Mutating a nanobody against an HpcH/HpaI aldolase/citrate lyase domain-containing protein

The target, an HpcH/HpaI aldolase/citrate lyase domain-containing protein from Sphaerotilaceae, or possibly one domain of it, has the sequence: MDNPRIDSKGQGPTGKENVMRWQVAVGSSQDAAAAVRAGALGLDLQTAPPERVRAICAQVRNQADGIVIDAALPALAGPSALQARLQPLRDAGVDRIAVPLGEGAGAVPLLRLIAAARPEAGQPLLMPVLALPLLAGAPQAGAVDRLEALASLARQQRVRALLIDLETGAPEPGAIWRQRPVGSRLPLLVRDLQAAGIEVGLRVAVRREQIGRLADWAPDFATLVCQERGAHGEPVLDVDRLLERLRDPRTPQCRPALAA

The starting binder is a nanobody (VHH) of 122 residues: QVQLVESGGGVVQPGRSLRLSCAASGFTGSVLHMGWYRQAPGKQRELVASINIISGSTNYADSVKGRFTISRDNSKNTMYLQMNSLKPEDTAVYYCATLVRESDSQNFYLHWGQGTQVTVSS

In silico complex, binder last:
């Protein structure tokens, strides 16, 4: 089996590829179990109460050891509230805790606090959430510039992972897909952050035809949000339908491992 | 060090059957999916069949539904692809693949075997 001509200097020549992680936003044990059954690699429990987070984690870990589980804090009144809000979640079994930065003056101090945190073995990673607020389906004035500025600070502070939320404040799920300026700037921003060694995720609503576009943006993970509405306009979570794309032969191909 | 070894390929006439095997070893994390892909000359690699290790659910490409069956020995990391009613268009190199979350990581990797040739001559 030895072939000296195929020696790539000992670098991962084993046919190993990093794969974008699809995560599903769920709020119940039933939906979590369905998402795992359908092939989700991760779950986003959002701001579920800590006892529900604990119950969902216990159930998922009993059935599936390899699933990534995120939870989120609600918006904080200020950076000083961080520690008290974290405590109920630290032992719940999640891998990461998403911390929304908000739009006010507290965002920069909170980002610095998150970046300074060093997770101990067995403790969840803190992950800042950068939102792109929309007004009438378009980014608010200066919102893309603010997103880029916070991302630049995250890079300077060497945060390990961050989530860009493209759905909070949107007038409808998936409004972001109609926004040309985001479509041209966001992929460049993702690439810049990844080149700095930061794991980058997107929280976004997708339909089947948009999966290929998301793969072209190439985040490290994506949190899928349901786009379905019931007969009265209420949101309807259909995990099987949402995850059908993961079973589609046209599901995004494996990507090479990210360059450091 | 993960190793995937395919076997069972060969040359067969149309309408015949083959059974591919994939022996997997060296994992240091959680295996989440296993599957078979194929690549015909001049074409891109495509998914043929996969199995979700957690749920046992299977998925098949439309072109092989009803003819191919993926299965797994629950007591080992060995996967099989039963290929019935083979057609010339099934000619390809078949690759075993596994999706693994490595220990102490949030990263998922797709590991590939070296492939086994299946040729259906008409």
């Amino acid at each position: 089996m030895d072939n000296p001509r195929i020696d790539s200097k000992g670098q991962g020549p084993t046919g190993k590829e990093n794969v974008m992680r699809w995560q599903v936003a769920v709020g119940s044990s039933q939906d979590a179990a369905a998402a795992v059954r359908a092939g989700a690699l991760g779950l986003d429990l959002q701001t579920a109460p800590p006892e529900r987070v604990r119950a969902i984690c216990a159930q998922v870990r009993n059935q599936a050891d390899g699933i990534v589980i995120d939870a989120a804090l609600p918006a904080l009144a200020g950076p000083s509230a961080l520690q008290a809000r974290l405590q109920p979640l630290r032992d719940a079994g999640v891998d990461r805790i998403a911390v929304p930065l908000g739009e006010g003056a507290g965002a920069v101090p909170l980002l610095r606090l998150i970046a300074a945190a060093r997770p101990e073995a067995g403790q969840p990673l803190l992950m800042p959430v950068l939102a792109l607020p929309l007004l009438a389906g378009a980014p608010q004035a200066g919102a893309v510039d603010r997103l880029e500025a916070l991302a630049s600070l995250a890079r300077q502070q060497r945060v390990r992972a961050l989530l860009i939320d493209l759905e909070t404040g949107a007038p409808e799920p998936g409004a972001i897909w109609r926004q040309r300026p985001v479509g041209s700037r966001l992929p460049l921003l993702v690439r810049d952050l990844q080149a700095a060694g930061i794991e980058v995720g997107l929280r976004v609503a997708v339909r089947r035809e948009q999966i290929g576009r998301l793969a072209d943006w190439a985040p490290d993970f994506a949190t899928l949000v349901c786009q379905e509405r019931g007969a009265h306009g209420e949101p309807v979570l259909d995990v099987d339908r949402l995850l059908e794309r993961l079973r589609d032969p046209r599901t995004p191909q494996c990507r090479p491992a990210l360059a450091a | 060090q993960v190793q995937l070894v395919e076997s069972g390929g060969g040359v067969v006439q149309p309408g015949r059957s083959l059974r591919l095997s994939c022996a997997a070893s060296g994992f240091t994390g959680s295996v989440l999916h296993m599957g078979w892909y194929r690549q015909a000359p001049g074409k891109q690699r495509e998914l043929v069949a996969s199995i979700n290790i957690i749920s046992g659910s299977t998925n098949y490409a439309d072109s092989v539904k009803g003819r191919f069956t993926i299965s797994r020995d629950n007591s080992k990391n060995t996967m099989y692809l039963q290929m019935n009613s083979l057609k010339p268009e099934d000619t390809a190199v078949y690759y075993c693949a596994t999706l693994v979350r490595e220990s102490d990581s949030q990263n998922f990797y797709l590991h590939w075997g070296q492939g086994t040739q299946v040729t259906v001559s008409s």

Residues are numbered sequentially along each chain, without an antibody numbering scheme. All structures and effects on binding described here are computed estimates, and none has been tested by experiment.

In the starting model, the binder's third complementarity-determining region (CDR3) runs alongside the target's N-terminal segment. Binder Phe108, Leu110 and the adjoining framework residue Trp112 form backbone hydrogen bonds with target Val19, Glu17 and Gly15, respectively. CDR3 also covers the hydrophobic target residues Leu41 and Val68 and, together with CDR1, meets the target loop around Gly66. CDR2 lies against the target helix that carries Val36 and Arg37. Each candidate is made from the current lead, the best design so far, which at first is the starting nanobody.

1. The first candidate changes Arg101 to Glu in CDR3. The arginine hydrogen bonds to the backbone of target Gly66 and Ile67, rests against Gly66 and Val68, and forms a salt bridge with Asp95, although it also lies near the target's like-charged Arg61. The result is a large predicted loss, and the mutation is dropped. No reliable pose emerges, but glutamate probably fits poorly because it cannot donate hydrogen bonds to backbone carbonyls and would bring a negative charge toward Asp95.

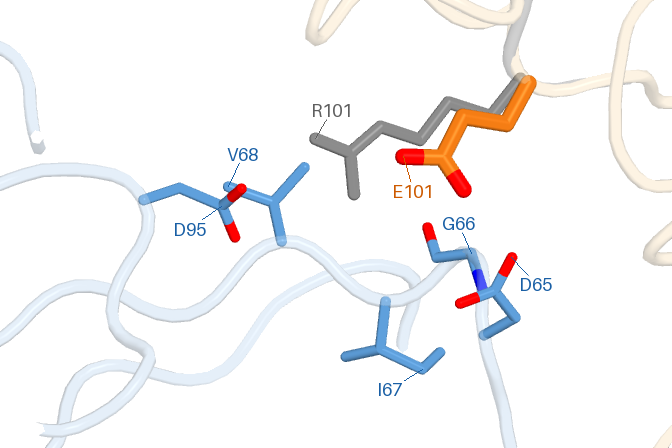
Arg101 to Glu, overlaid on the earlier pose, with the old side chain in gray, the new one in orange and target residues, including Gly66, Ile67 and Asp95, in blue. Dashes in these pictures mark polar contacts in a single prediction; the text follows the consensus of the predictions, so the two can differ.

2. In CDR2, Ser55 to Asp replaces a small residue that touches target Arg37 and hydrogen bonds to its backbone. By the model, this candidate is far less likely to bind, so serine stays. The binder cannot be placed with confidence. An acid beside an arginine might seem attractive, but the serine's hydrogen bond is to the main chain, and a carboxylate may be unable to stand in for the hydroxyl there.

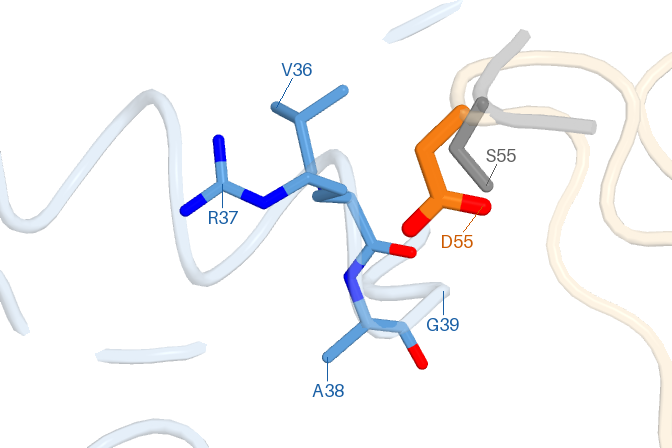
Ser55 to Asp, overlaid on the earlier pose, beside target Val36, Arg37, Ala38 and Gly39.

3. This candidate combines Ile54 to Arg with Arg101 to Ile. Binder Ile54 lies against target Val36 and Ala64, while Arg101 engages the target's Gly66 loop and Asp95. The pair brings a predicted loss and is set aside. With no dependable pose, neither mutation can be singled out: one puts a charge at a nonpolar contact, and the other removes a side chain's capacity for hydrogen bonds and salt bridges.

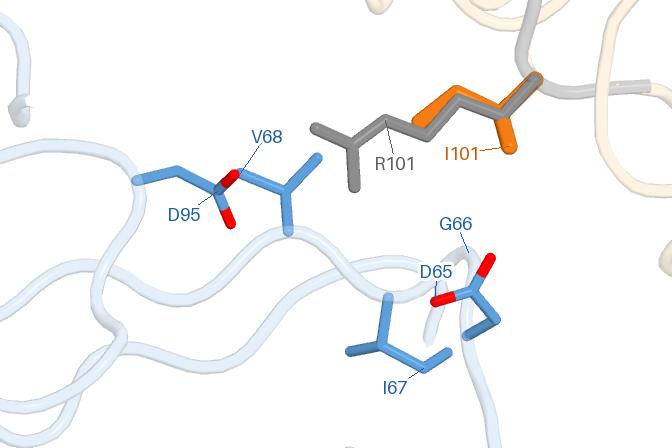
Arg101 to Ile, overlaid on the earlier pose, with target Gly66, Ile67, Val68 and Asp95.

4. Ser55 to Val accompanies Arg101 to Glu, altering the binder's contacts with target Arg37 and with the Gly66 loop and Asp95. Binding becomes far less likely in the model, and the current lead stands. The complex has no trustworthy geometry. Because the glutamate causes a large predicted loss by itself, this candidate says little about valine at position 55.

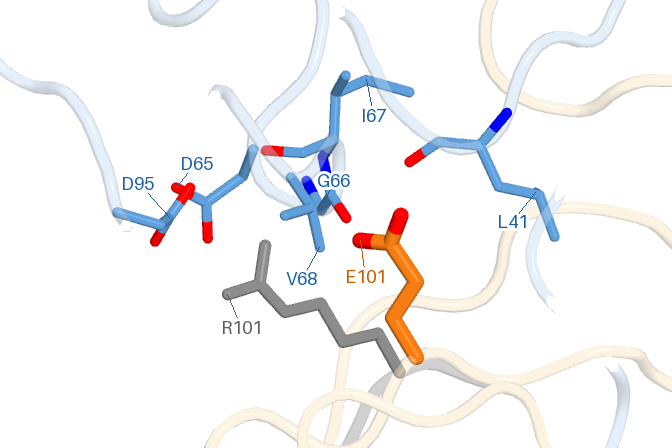
Arg101 to Glu, overlaid on the earlier pose, near target Leu41, Gly66, Val68 and Asp95.

5. Gln106 to Val alters a CDR3 residue whose backbone hydrogen bonds to target Arg21. Predicted binding is essentially unchanged, and the mutation is not adopted. Valine keeps the hydrogen bond, as expected for a main-chain interaction, and adds contacts with target Val68 and Asp95. Those additions bring no evident benefit here.

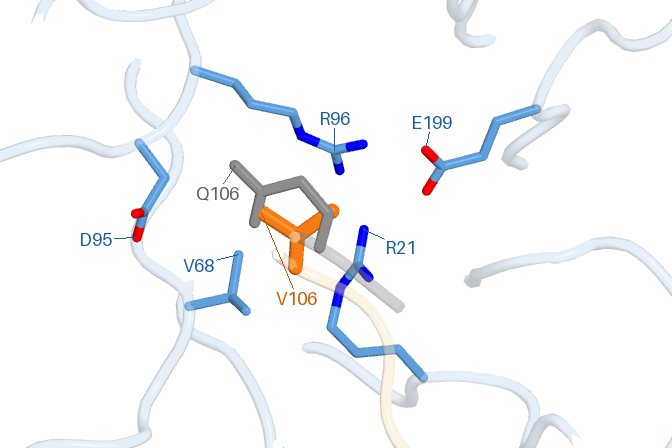
Gln106 to Val among target Arg21, Val68, Asp95 and Arg96.

6. Further along CDR3, Leu110 to Tyr changes a residue paired backbone to backbone with target Glu17. A predicted loss follows, and leucine is retained. The modeled placement is uncertain. Although tyrosine could make the same main-chain bond, its large, rigid ring may be hard to accommodate where the two chains run together.

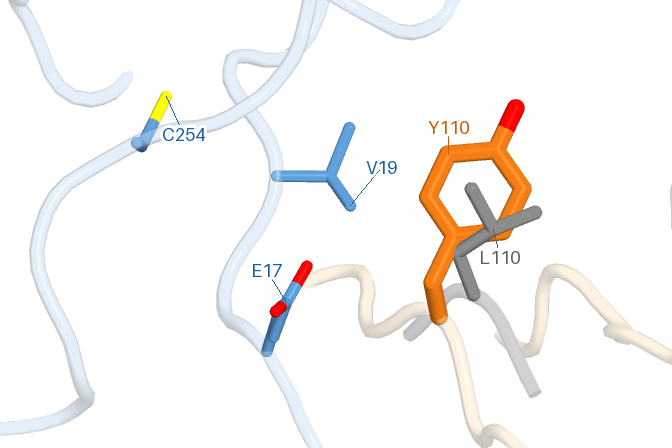
Leu110 to Tyr with target Glu17, Val19 and Cys254.

7. Asn52 to Ile replaces a polar CDR2 residue that only grazes the target from Val36 through Gly39. The predicted gain is large, and this candidate becomes the current lead. Isoleucine settles against target Ala38 and Gly39, the pose shifts, and binder His33 also comes to touch Gly39. These small target residues probably leave a surface that a branched hydrocarbon can cover without the cost of burying an unpaired amide.

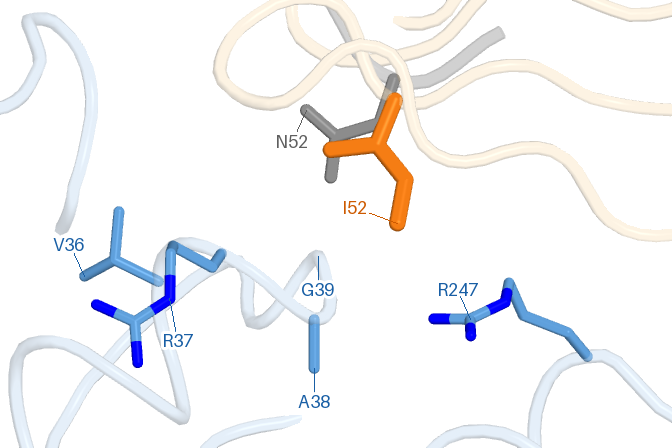
Asn52 to Ile beside target Val36, Arg37, Ala38 and Gly39.

8. Ser55 to Asp is now made in the presence of Ile52, where the serine still contacts target Arg37 and bonds to its backbone. The model again gives a large loss, and the mutation is discarded. No convincing pose is found. The same outcome in two backgrounds suggests a local requirement at position 55 that the nearby isoleucine does not relieve.

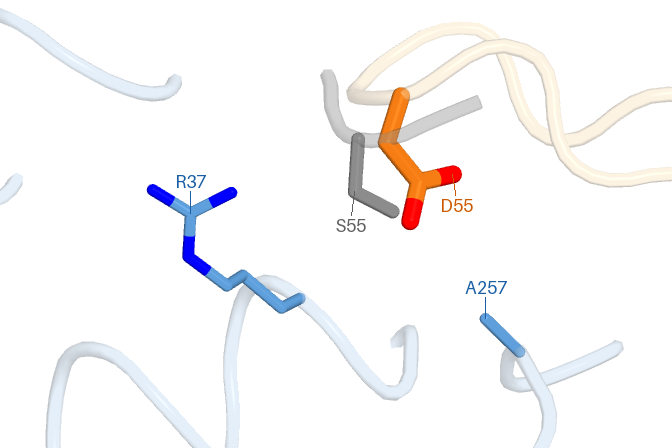
Ser55 to Asp with target Arg37 and Ala257.

9. Two aromatic residues enter together, through Leu32 to Tyr in CDR1 and Ser55 to Trp in CDR2. The leucine sits against target Leu41 and Gly66, and the serine holds the backbone of target Arg37. This candidate is far less likely to bind, by the model, and is not kept. Its pose is unresolved. Tryptophan removes the serine hydroxyl and adds considerable bulk, which could explain the loss, but the tyrosine's share cannot be separated.

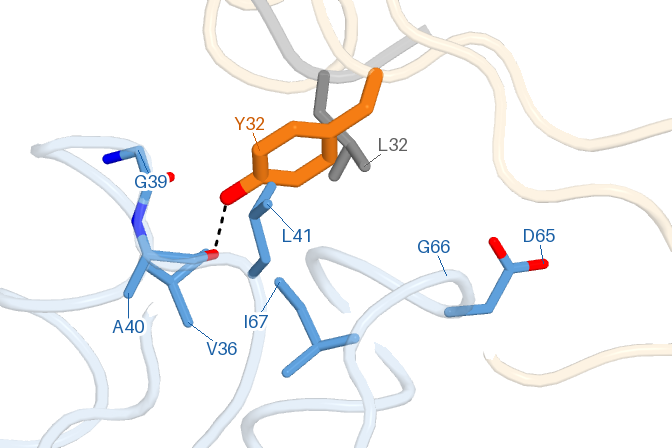
Leu32 to Tyr near target Ala40, Leu41, Gly66 and Ile67.

10. Tyr109 to Lys exchanges a CDR3 residue that lies across target Lys16, Glu17 and Asn18. A large predicted loss leaves the current lead in place. The model offers no reliable arrangement of the complex. Lysine lacks the broad ring that probably covers this strand, and any attraction to Glu17 may be offset by repulsion from Lys16.

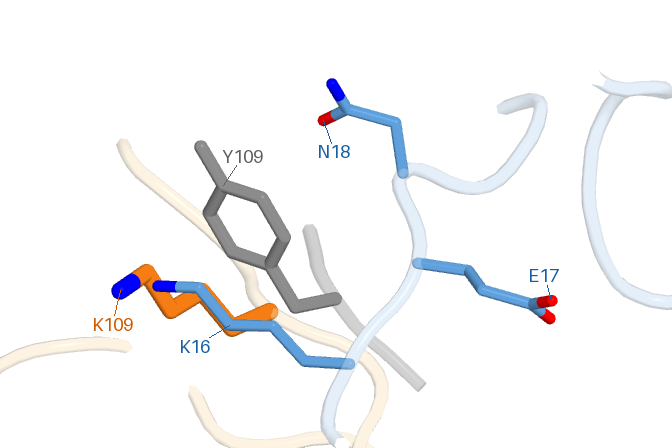
Tyr109 to Lys, overlaid on the earlier pose, with target Lys16, Glu17 and Asn18.

11. Leu32 to Val shortens the CDR1 side chain that meets target Leu41 and Gly66. The candidate is less likely to bind, according to the model, and is passed over. Valine touches the same two residues, and binder Tyr109 gains a contact with target Glu17, so the contacts alone do not explain the loss. The shorter side chain may simply fill the space less well.

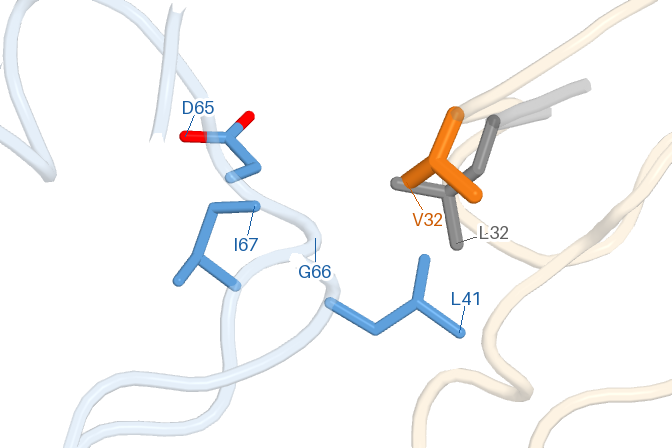
Leu32 to Val with target Leu41, Asp65, Gly66 and Ile67.

12. Ile54 to Val is paired with Gln106 to Val. In the current lead, Ile54 touches target Val36 and Ala64, while Gln106 bonds through its backbone to target Arg21 and lies against Val68 and Arg96. Together they give a predicted gain, and both are carried forward. Val54 keeps its partners and adds target Gln63. Val106 retains its hydrogen bond and rests on Arg21 and Val68, and binder Tyr109 picks up target Glu17. Compact side chains may seat both loops better. Val106 made little difference alone, but that was before Ile52 shifted the pose, so the gain cannot be assigned to either mutation.

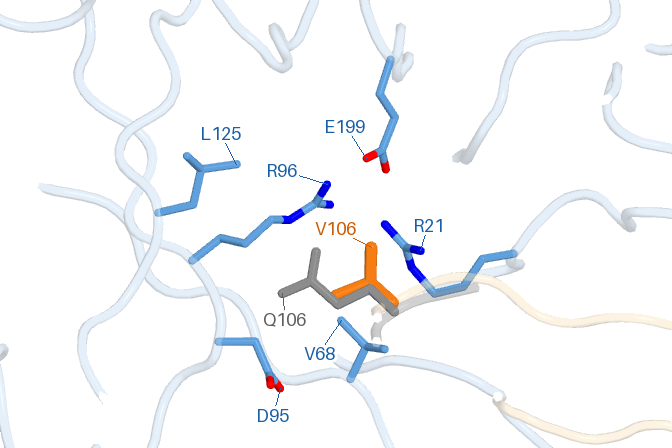
Gln106 to Val surrounded by target Arg21, Val68, Asp95 and Arg96.

13. This candidate joins Ser55 to Glu with Asn107 to Met. The serine bonds to the backbone of target Arg37, whereas the CDR3 asparagine has no consistent partner. The outcome is a large predicted loss, and neither mutation is kept. The binder adopts a different pose, in which Glu55 touches target Glu209 and forms a salt bridge with Arg213, while Met107 meets target Leu41. Losing the serine's anchor would fit the other results at position 55, although the methionine may contribute.

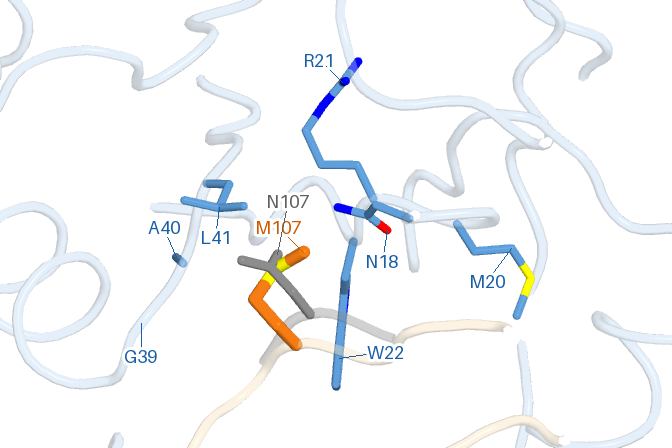
Asn107 to Met, with the old binder overlaid on the new pose, near target Met20, Arg21, Trp22 and Leu41.

14. Ser57 to Phe enlarges a CDR2 residue that only brushes target Arg37. By the model, binding is about as likely as before, and the current lead is unchanged. The ring makes a fuller contact with Arg37. There appears to be room for bulk at this position, but little reward for it.

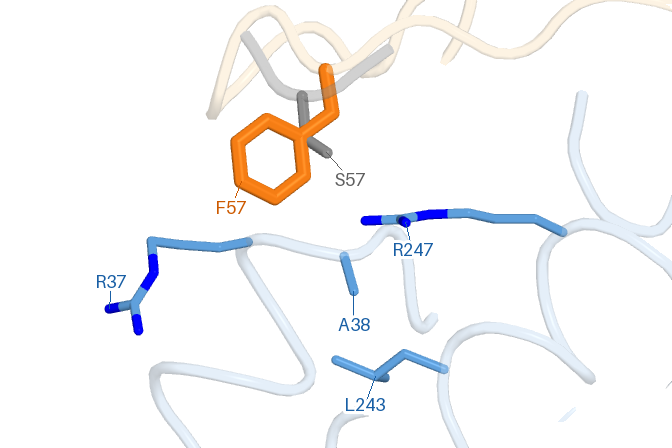
Ser57 to Phe with target Arg37, Ala38, Leu243 and Arg247.

15. Leu110 to Asn puts a polar side chain on the binder residue whose backbone pairs with target Glu17. The prediction hardly moves, so leucine remains. Asparagine preserves the pairing and touches target Val19, and binder Trp112 gains a hydrogen bond to Glu17. Taken with the tyrosine result, this suggests that size matters more than hydrophobicity at position 110.

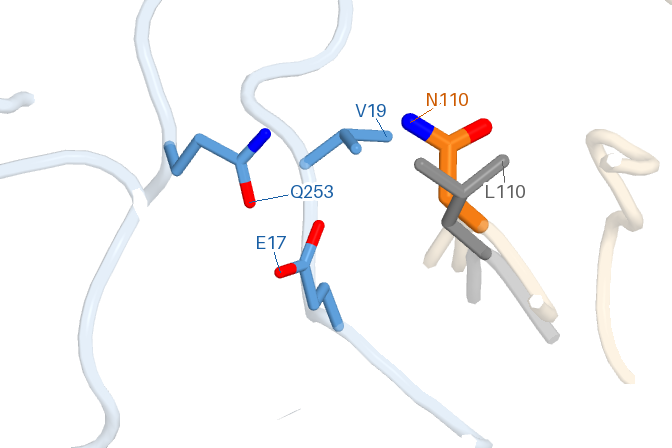
Leu110 to Asn with target Glu17, Val19 and Gln253.

16. Leu32 to Phe changes the CDR1 residue that, in the current lead, rests on target Leu41. The model makes this candidate more likely to bind, and it becomes the current lead. The ring spans target Leu41, Gly66 and Ile67. As the pose shifts, binder His33 gives up a hydrogen bond to the backbone of target Gly39, forms one with Asp240 and touches Leu243. Binder Ser30 and Val54 lose contact with target Asp65 and Ala64, respectively, and binder Arg45 approaches the like-charged target Arg247. The order of valine, leucine and phenylalanine suggests that fuller hydrophobic packing helps, though the rearrangement may also contribute. Tyrosine, seen only alongside Trp55, cannot test that idea.

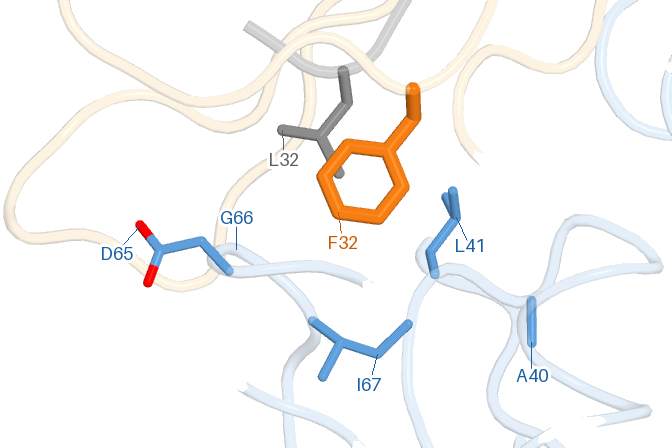
Leu32 to Phe beside target Ala40, Leu41, Gly66 and Ile67.

17. Ser50 to Phe replaces a CDR2 residue that now hydrogen bonds to target Asp240. The predicted loss is large, and the mutation is rejected. Phenylalanine lies against target Arg247 in a shifted pose. Binder Ile52, Val54 and Asn59 gain contacts with target Ala38, Ala64 and Arg247, respectively, and binder Arg45 is no longer close to Arg247. However, the serine's bond is gone, and binder His33 loses both Asp240 and Leu243. The interactions around Asp240 seem to be worth more than the packing that replaces them.

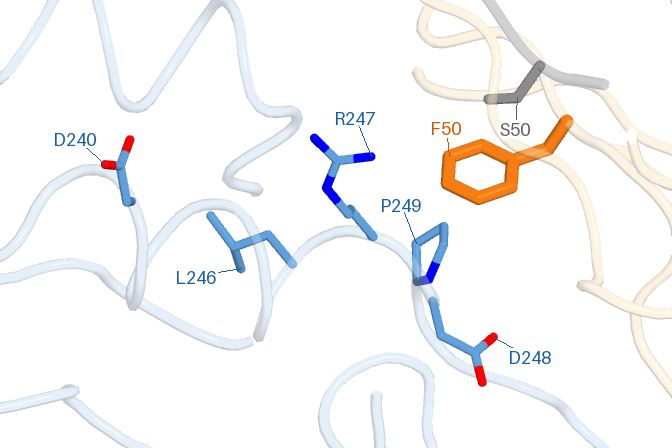
Ser50 to Phe with target Asp240, Leu246 and Arg247.

The best design overall is candidate 16, which carries Leu32 to Phe, Asn52 to Ile, Ile54 to Val and Gln106 to Val. By the model, it is far more likely to bind than the starting nanobody, and its interface is predicted with confidence.

Its sequence is: QVQLVESGGGVVQPGRSLRLSCAASGFTGSVFHMGWYRQAPGKQRELVASIIIVSGSTNYADSVKGRFTISRDNSKNTMYLQMNSLKPEDTAVYYCATLVRESDSVNFYLHWGQGTQVTVSS

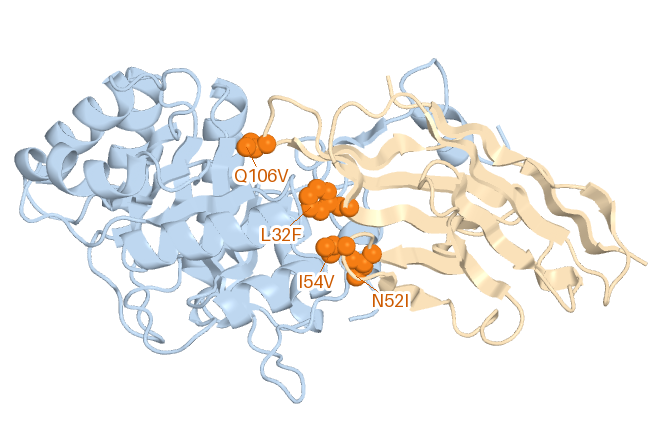
The whole final complex, with the target in pale blue, the binder in pale orange and the side chains that differ from the start as orange spheres.

Against this target, the predictions favor a binder that combines main-chain hydrogen bonding with well-fitted hydrophobic packing. Binder positions 106, 108, 110 and 112 bond through their backbones to the target between Gly15 and Arg21. Along this stretch, tyrosine is strongly preferred to lysine at 109, position 110 accepts a medium-sized leucine or asparagine, and valine suits 106. Binder Leu99 and Phe108 cover the patch around target Leu41, although neither was varied. Position 101 appears to need a long hydrogen-bond donor such as arginine, whose bonds to the target's Gly66 loop persist in the final model even without the initial salt bridge.

In the other binder loops, the predictions favor phenylalanine at 32 against target Leu41 and Ile67, a branched hydrophobic residue at 52 over target Gly39, and a compact aliphatic residue at 54 beside target Val36. They also favor small hydroxyl side chains at 55, for the backbone of target Arg37, and at 50, which joins binder His33 and Asn59 in bonding to target Asp240. They argue against acidic residues at 55 or 101, large rings at 50 or 110, and a shortened side chain at 32. Additional contact alone, as at position 57, is not enough to improve predicted binding.